Side-chain swaps in a minibinder against a cytochrome P450

The target was a cytochrome P450 from Agaricomycetes incertae sedis: MTMSLVFYFILSQPKYYKMLQAELDAAFTDPAGLLDSSKLANLPFLNAVLSETLRLGTPFFLPRIVPPSGLTLEGRFIPGGTIVAVAVHSQQTSPANFYPAPLDFLPERWLPGGLGPESITERTALMSFSSGPHVCVAKAFAYQEMRFVTARLVLAHDMKLEEGFDVKAYRDGILNMRTTVLQSPLMVKATKRRGFDLAKLG

The starting minibinder was: QKEADWFVVKMGPPNLLIIAILDGRIVLWDTEYDEDLPEEDGIKNAVREESEESLKYFPGLAPEDDSKVNYNFAQ

Here is the predicted structure of the unmutated complex.
């Protein structure tokens, strides 16, 4: 679900694709070489793009099963085995947590200074990796894979959405698929940058 | 005959990203594999299904046989 959304967002607003490509070009002088995981993790714009993608590309609700011991929530005991739903999309699009323009893809909100002095970026409201004893490992693995794929493709290609690609239909499909619906692929026109061959890198 | 470069990335069970690259086009599928099968078989089946669907987007493209799919894209 998430990886095609990264490219949907940055190709829908090509200035962000160019900014991301510039950050990656500056960081990796031999883009056919090793994409060091620690170095990727320290690239501010790459990670801002991924965080903003995860913020907007989440399901409306995230079901959780109450542990066998039960859960006390706001003074109410909830028995173990009960299914509760966290309103993830509502929290991640609330102007109380992300202001201004909580429905817009604006990776700048994650950078120093945010979207200006009155902007709000509540990092703890990013619920795609909810808390739990193993959340740190799951979060690290997901970001690592997203960084690698994004960097490999952006370093190797100049990309744009195919002419006539129905952006509205794709976006409406995301909203409809936030429950159980199959997703259409993202169609990208790509020009190979000189000296890159992804088959050789694998 | 031209062949697409096919790549498979495991995005945490059962999630897959399948990437097909041919003739200046990239197609990205976020999909899943059948967890009731052994992982390798589930992934191979998912790749086969998406290869067959790719003909809707790449008219005239021959489906990639499994031996040419790169399962180590992120390395």
């Amino acid at each position: 679900m998430t990886m095609s959304l990264v490219f949907y967002f940055i190709l829908s607003q090509p200035k962000y694709y160019k900014m991301l490509q510039a950050e990656l070009d500056a960081a990796f002088t031999d883009p056919a070489g090793l994409l060091d995981s620690s170095k990727l993790a320290n690239l501010p714009f790459l990670n801002a793009v991924l965080s903003e993608t995860l913020r907007l590309g989440t399901p409306f609700f995230l079901p959780r099963i109450v542990p066998p011991s039960g859960l006390t929530l706001e003074g109410r005991f909830i028995p173990g085995g009960t299914i509760v739903a966290v309103a993830v999309h509502s929290q991640q699009t609330s102007p109380a947590n992300f202001y201004p323009a909580p429905l817009d893809f604006l990776p700048e909100r994650w950078l120093p200074g945010g979207l200006g002095p009155e902007s709000i970026t509540e990092r703890t409201a990013l619920m795609s990796f909810s808390s739990g004893p193993h959340v740190c490992v799951a979060k690290a693995f997901a970001y690592q894979e997203m960084r690698f794929v994004t960097a490999r493709l952006v370093l190797a290609h100049d990309m744009k959405l195919e002419e006539g690609f129905d952006v509205k239909a794709y976006r409406d499909g995301i909203l409809n698929m936030r429950t159980t619906v199959l997703q259409s692929p993202l169609m990208v026109k790509a020009t190979k940058r000189r000296g890159f061959d992804l088959a050789k890198l694998g | 005959q031209k062949e697409a470069d096919w790549f498979v990335v495991k995005m945490g069970p059962p999630n897959l990203l399948i990437i097909a690259i041919l003739d200046g086009r990239i197609v990205l599928w976020d999909t899943e594999y059948d967890e009731d099968l052994p992982e390798e078989d589930g992934i191979k089946n998912a790749v086969r299904e998406e290869s067959e669907e790719s003909l809707k987007y790449f008219p005239g493209l021959a489906p990639e046989d499994d031996s040419k799919v790169n399962y180590n894209f992120a390395q």

All structures and outcomes here were computed, so each verdict reflects a prediction and not an experiment.

The first candidate was I26L, in the binder's third strand, where Ile26 lay against target His157, Met159 and Ala190 and shared a backbone hydrogen bond with Val188. Predicted binding showed essentially no change, and the starting design remained the incumbent. Leucine kept the backbone bond and touched target Val188 and Ala190, apparently a fair exchange of hydrophobic contacts.

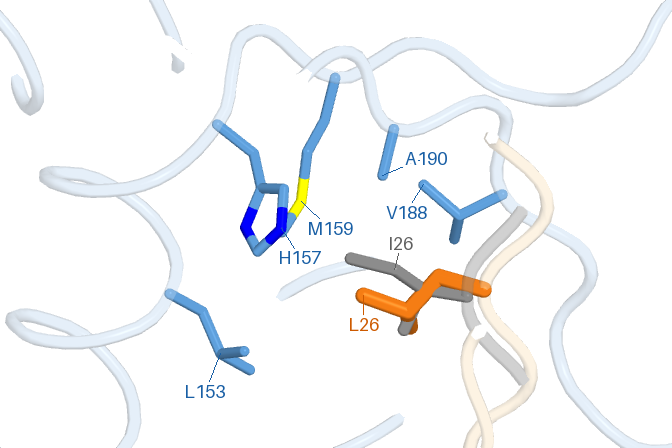
I26L, with the old side chain in gray, the new one in orange, and target residues including His157, Met159, Val188 and Ala190 in blue. Each close-up shows one of several predicted models, with close polar atoms joined by dashes; the text counts only contacts that most of the models share.

Next came D30L + A74Q. Binder Asp30 touched target Met1 and hydrogen-bonded to the backbone of Met3 and Ser4 and to the Ser4 side chain, while binder Ala74 rested against target Phe148. The pair produced far weaker predicted binding. The complex could not be modelled reliably. Leucine cannot accept the hydrogen bonds that aspartate did, a plausible cause, although the swaps were not separated.

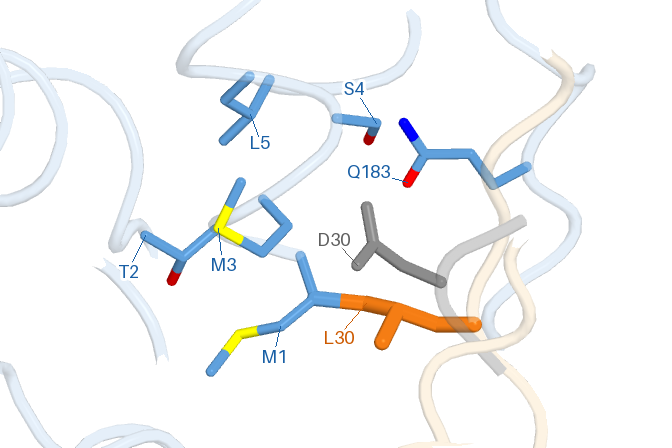
D30L, shown with target Met1, Thr2, Met3 and Ser4.

L28I altered a third-strand leucine that contacted target Ser4, Phe7 and Leu186 and paired with the Leu186 backbone. This binder was predicted to engage the target less tightly than the incumbent. Isoleucine kept all the same partners, so the contacts did not explain the loss.

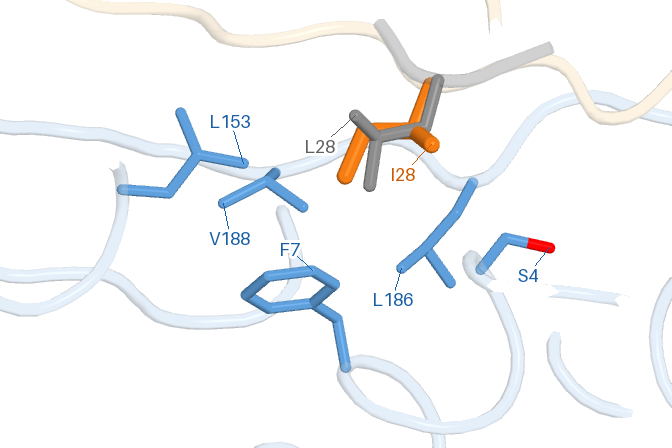
L28I, shown with target Ser4, Phe7 and Leu186.

F73W enlarged a binder loop residue that sat among target Val149, Arg152, Leu153 and Leu198. Modelled binding was about the same, and the swap was not kept. Tryptophan retained those contacts and added hydrogen bonds to the backbone of target Leu198 and Leu201. The site seemed to have room for either ring, with little to gain from the extra bonds.

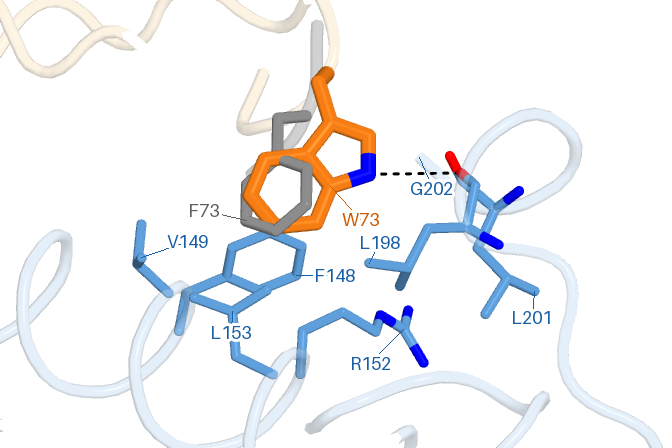
F73W, shown with target Val149, Arg152, Leu153, Leu198 and Leu201.

I26F put a ring where binder Ile26 met target His157, Met159 and Ala190. The predicted change in binding was a decrease. No dependable placement of the binder emerged, but since leucine had been tolerated, phenylalanine was probably too bulky or rigid for this spot.

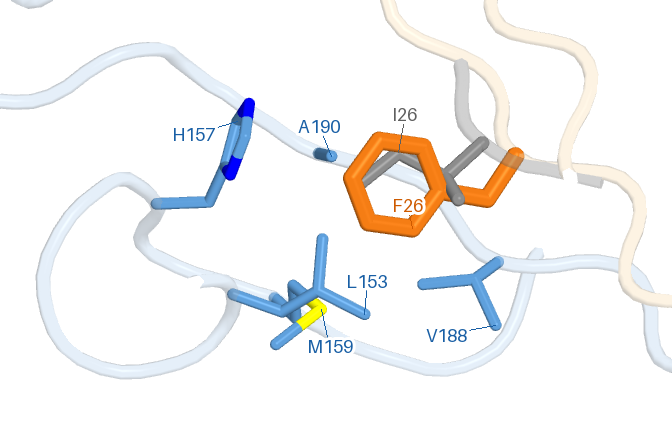
I26F, shown with target His157, Met159 and Ala190.

D30P replaced the binder aspartate that hydrogen-bonded to target Met3 and Ser4. The result was far weaker computed binding, with no trustworthy model of the complex. Proline removes the carboxylate and also constrains the backbone, and either could have mattered in this strand.

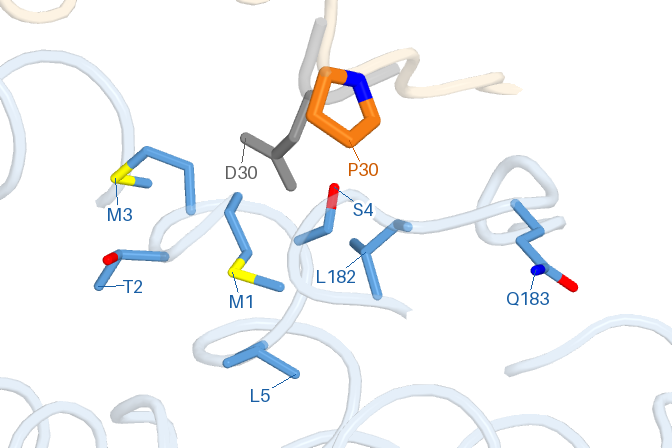
D30P, shown with target Met1 through Leu5.

I19R lay in the binder's second strand, where Ile19 only grazed target Val149 and Leu153. The candidate was expected to hold the target far less tightly than the incumbent, and its position was uncertain. A long, charged side chain may have been unwelcome beside those hydrophobic residues, or may have disturbed the binder's own packing.

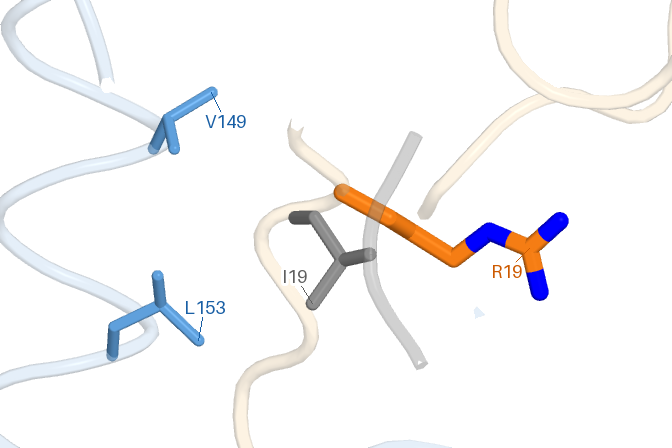
I19R, laid onto the earlier design's pose, with target Val149 and Leu153.

G24F added a side chain to the binder loop just before the third strand, where Gly24 shared a backbone hydrogen bond with target Ala190. Predicted binding suffered badly. The model gave no reliable contacts, but a large hydrophobic residue could have distorted the turn that presented this bond.

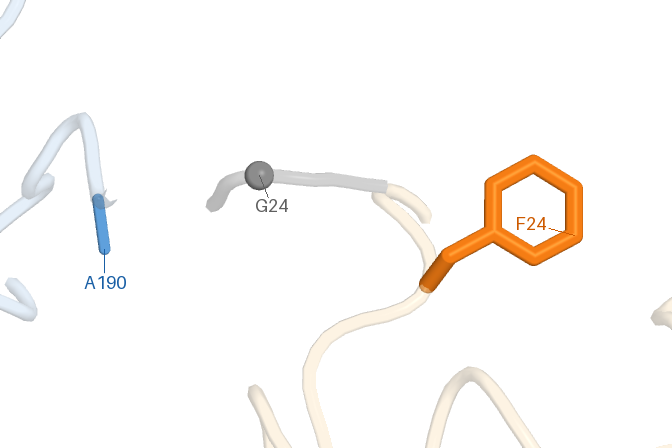
G24F, laid onto the earlier design's pose, with target Ala190.

I26Y returned to the binder isoleucine next to target His157, Met159 and Ala190. Computed binding showed a large decrease, and the binder found no well-defined placement. This resembled the phenylalanine result, with the hydroxyl perhaps adding both length and the cost of burying a polar group.

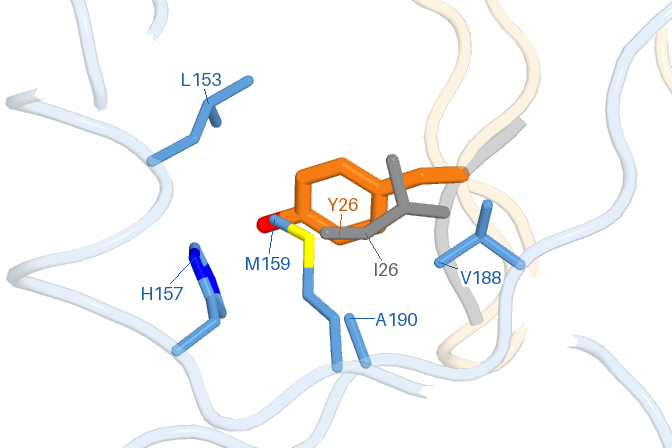
I26Y, shown with target His157, Met159, Val188 and Ala190.

G24D put an acid in place of the binder glycine that paired with target Ala190. It produced tighter predicted binding, and this candidate became the incumbent. Asp24 kept the backbone bond. Elsewhere, binder Ile21 reached target His157 and binder Phe58 replaced Tyr57 against target Met187, while binder Leu28 lost its packing with target Ser4 and Leu186. These shifts offered no clear explanation, though aspartate often suits tight turns better than phenylalanine does.

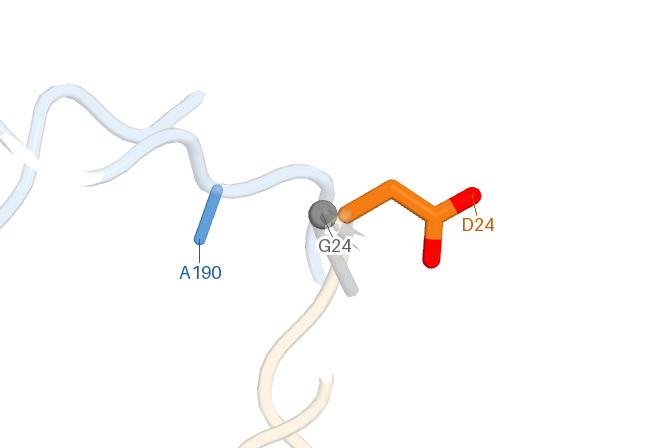
G24D, shown with target Ala190.

L28E + D30N changed two third-strand residues. In the incumbent, Leu28 touched target Phe7 and paired with the Leu186 backbone, and binder Asp30 hydrogen-bonded to target Met3 and Ser4. This binder was predicted to engage far less tightly than the incumbent, and it could not be placed with confidence. A charge at a hydrophobic site and the loss of one at a hydrogen-bonding site were both plausible causes.

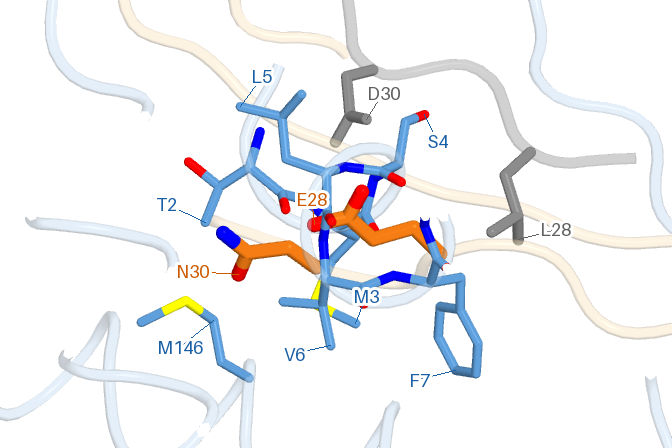
L28E + D30N, laid onto the earlier design's pose, with target Met3, Ser4 and Phe7.

V9L + D30H enlarged a first-strand valine that contacted target Val149 and replaced the aspartate bonded to target Met3 and Ser4. Modelled binding suffered greatly. Leu9 only brushed target Glu145 and Val149, and His30 touched target Met1 without the former hydrogen bonds. Binder Met11 and Ala74 also lost contact with target Met146 and Phe148, respectively. The missing bonds probably contributed, but the share due to V9L was unknown.

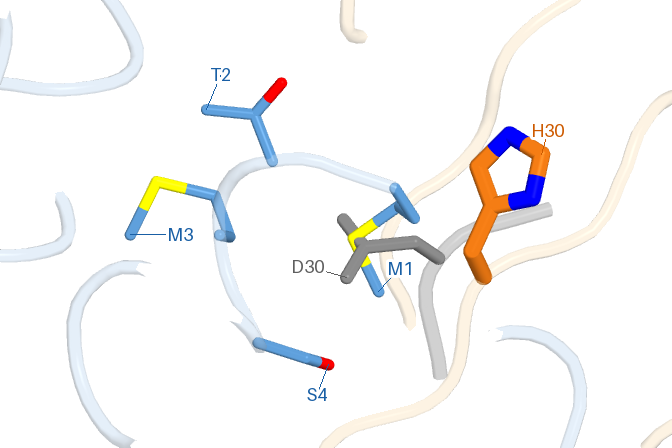
D30H, shown with target Met1 through Ser4.

A20V + V27A involved binder Ala20, a second-strand residue with no consistent target contact, and binder Val27, which lay against target Pro185 and Met187. The predicted change in binding was an increase, and both swaps joined G24D in the incumbent. Val20 still made no lasting contact, and Ala27 kept both partners. Binder Asp24 gained a salt bridge to target Lys189, and binder Leu28 and Tyr57 regained their packing against target Leu186 and Met187. Binder Ile21 and Ile26 let go of target His157 and Met159, respectively. The sheet may have settled more favorably against the target, though neither swap could be credited alone.

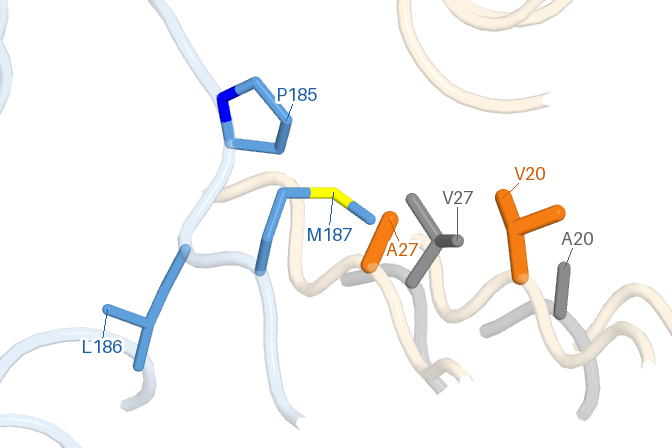
A20V + V27A, shown with target Pro185, Leu186 and Met187.

F73G removed the binder ring lodged among target Val149, Arg152, Leu153 and Leu198. It gave weaker computed binding. Glycine made no persistent contact, and binder Ala74 and Phe58 came away from target Phe148 and Met187, while binder Asp30 traded target Met1 for Thr2. Since tryptophan had been tolerated, the likely cause was the loss of a large hydrophobic anchor for the loop.

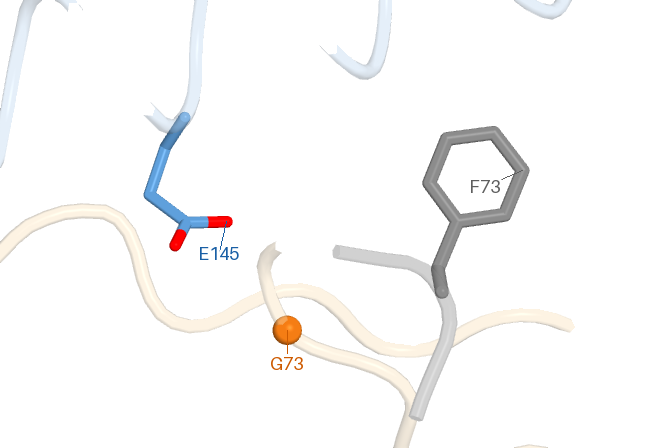
F73G, with the old binder laid onto the new pose, shown with target Glu145.

E50V fell in the binder's helix, at a glutamate with no regular contact with the target. Predicted binding improved, and the swap was carried into the incumbent. Val50 made no regular contact either. Binder Asp30 shifted its packing from target Met1 to Thr2, and binder Arg25 lost contact with target Met187. These changes did not explain the gain, which may have arisen within the binder's own fold.

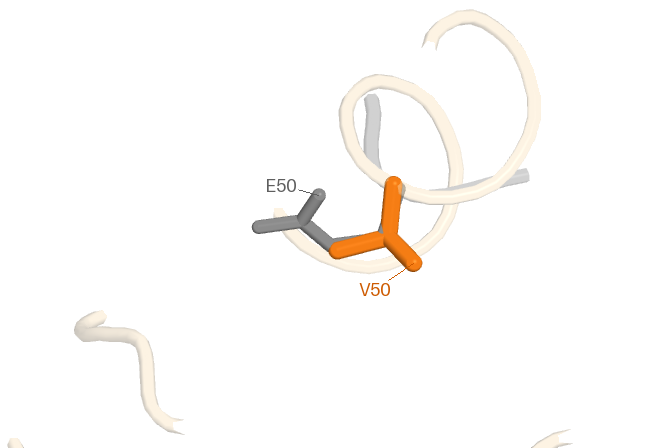
E50V, with no target residue close enough to be drawn.

D30I replaced the binder aspartate that now touched target Thr2, Met3 and Ser4 and hydrogen-bonded to the latter two. This candidate was predicted to engage the target less tightly than the incumbent and was not kept. Isoleucine rested against target Met1 and Ser4, but nonpolar contact apparently could not make up for the lost hydrogen bonds.

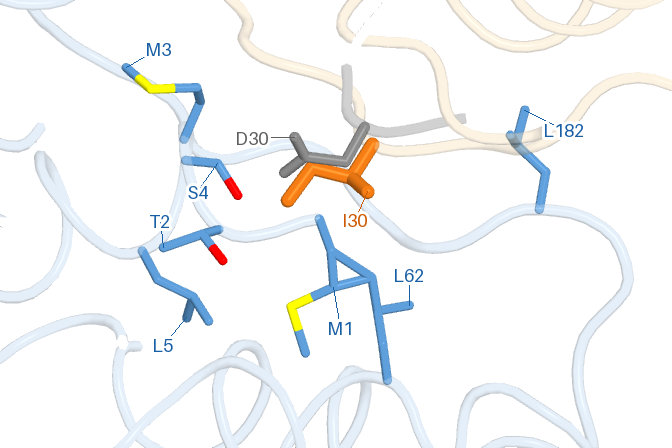
D30I, shown with target Met1, Thr2, Met3 and Ser4.

The best design of the series carried A20V + G24D + V27A + E50V. It ranked far above the start in predicted binding, and its interface was modelled with confidence. Its sequence was: QKEADWFVVKMGPPNLLIIVILDDRIALWDTEYDEDLPEEDGIKNAVREVSEESLKYFPGLAPEDDSKVNYNFAQ

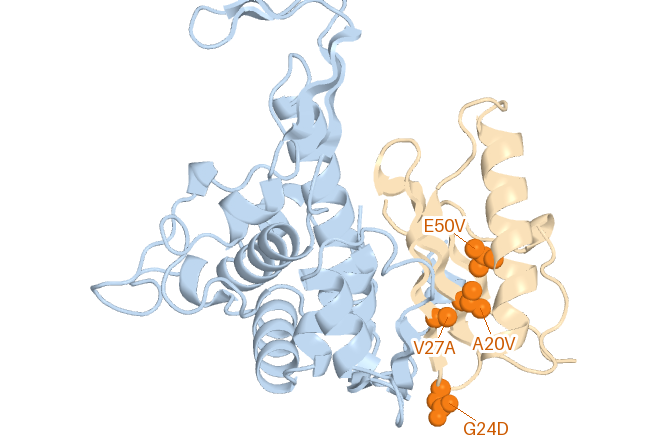
The whole final complex, with the target in pale blue, the binder in pale orange and the side chains that differ from the start as orange spheres.

Overall, the predictions favored a binder whose third strand and preceding loop paired with the target's strand, through backbone bonds from binder positions 24, 26 and 28 to target Ala190, Val188 and Leu186. Along that edge they favored aspartate at 24, within reach of target Lys189, isoleucine or leucine at 26, and leucine at 28 against target Phe7. At 30 they favored an aspartate bonded to target Met3 and Ser4: every candidate that replaced it fared worse, though several carried a second swap. Binder position 73 was best served by a large aromatic side chain, either phenylalanine or tryptophan, against target Val149, Arg152, Leu153 and Leu198. Binder Val20 with Ala27 was favored as a pair, and Val50 for reasons the contacts left open. The changes to avoid, on these predictions, were phenylalanine at 24, aromatic rings at 26, isoleucine at 28, arginine at 19, and removal of either the carboxylate at 30 or the ring at 73.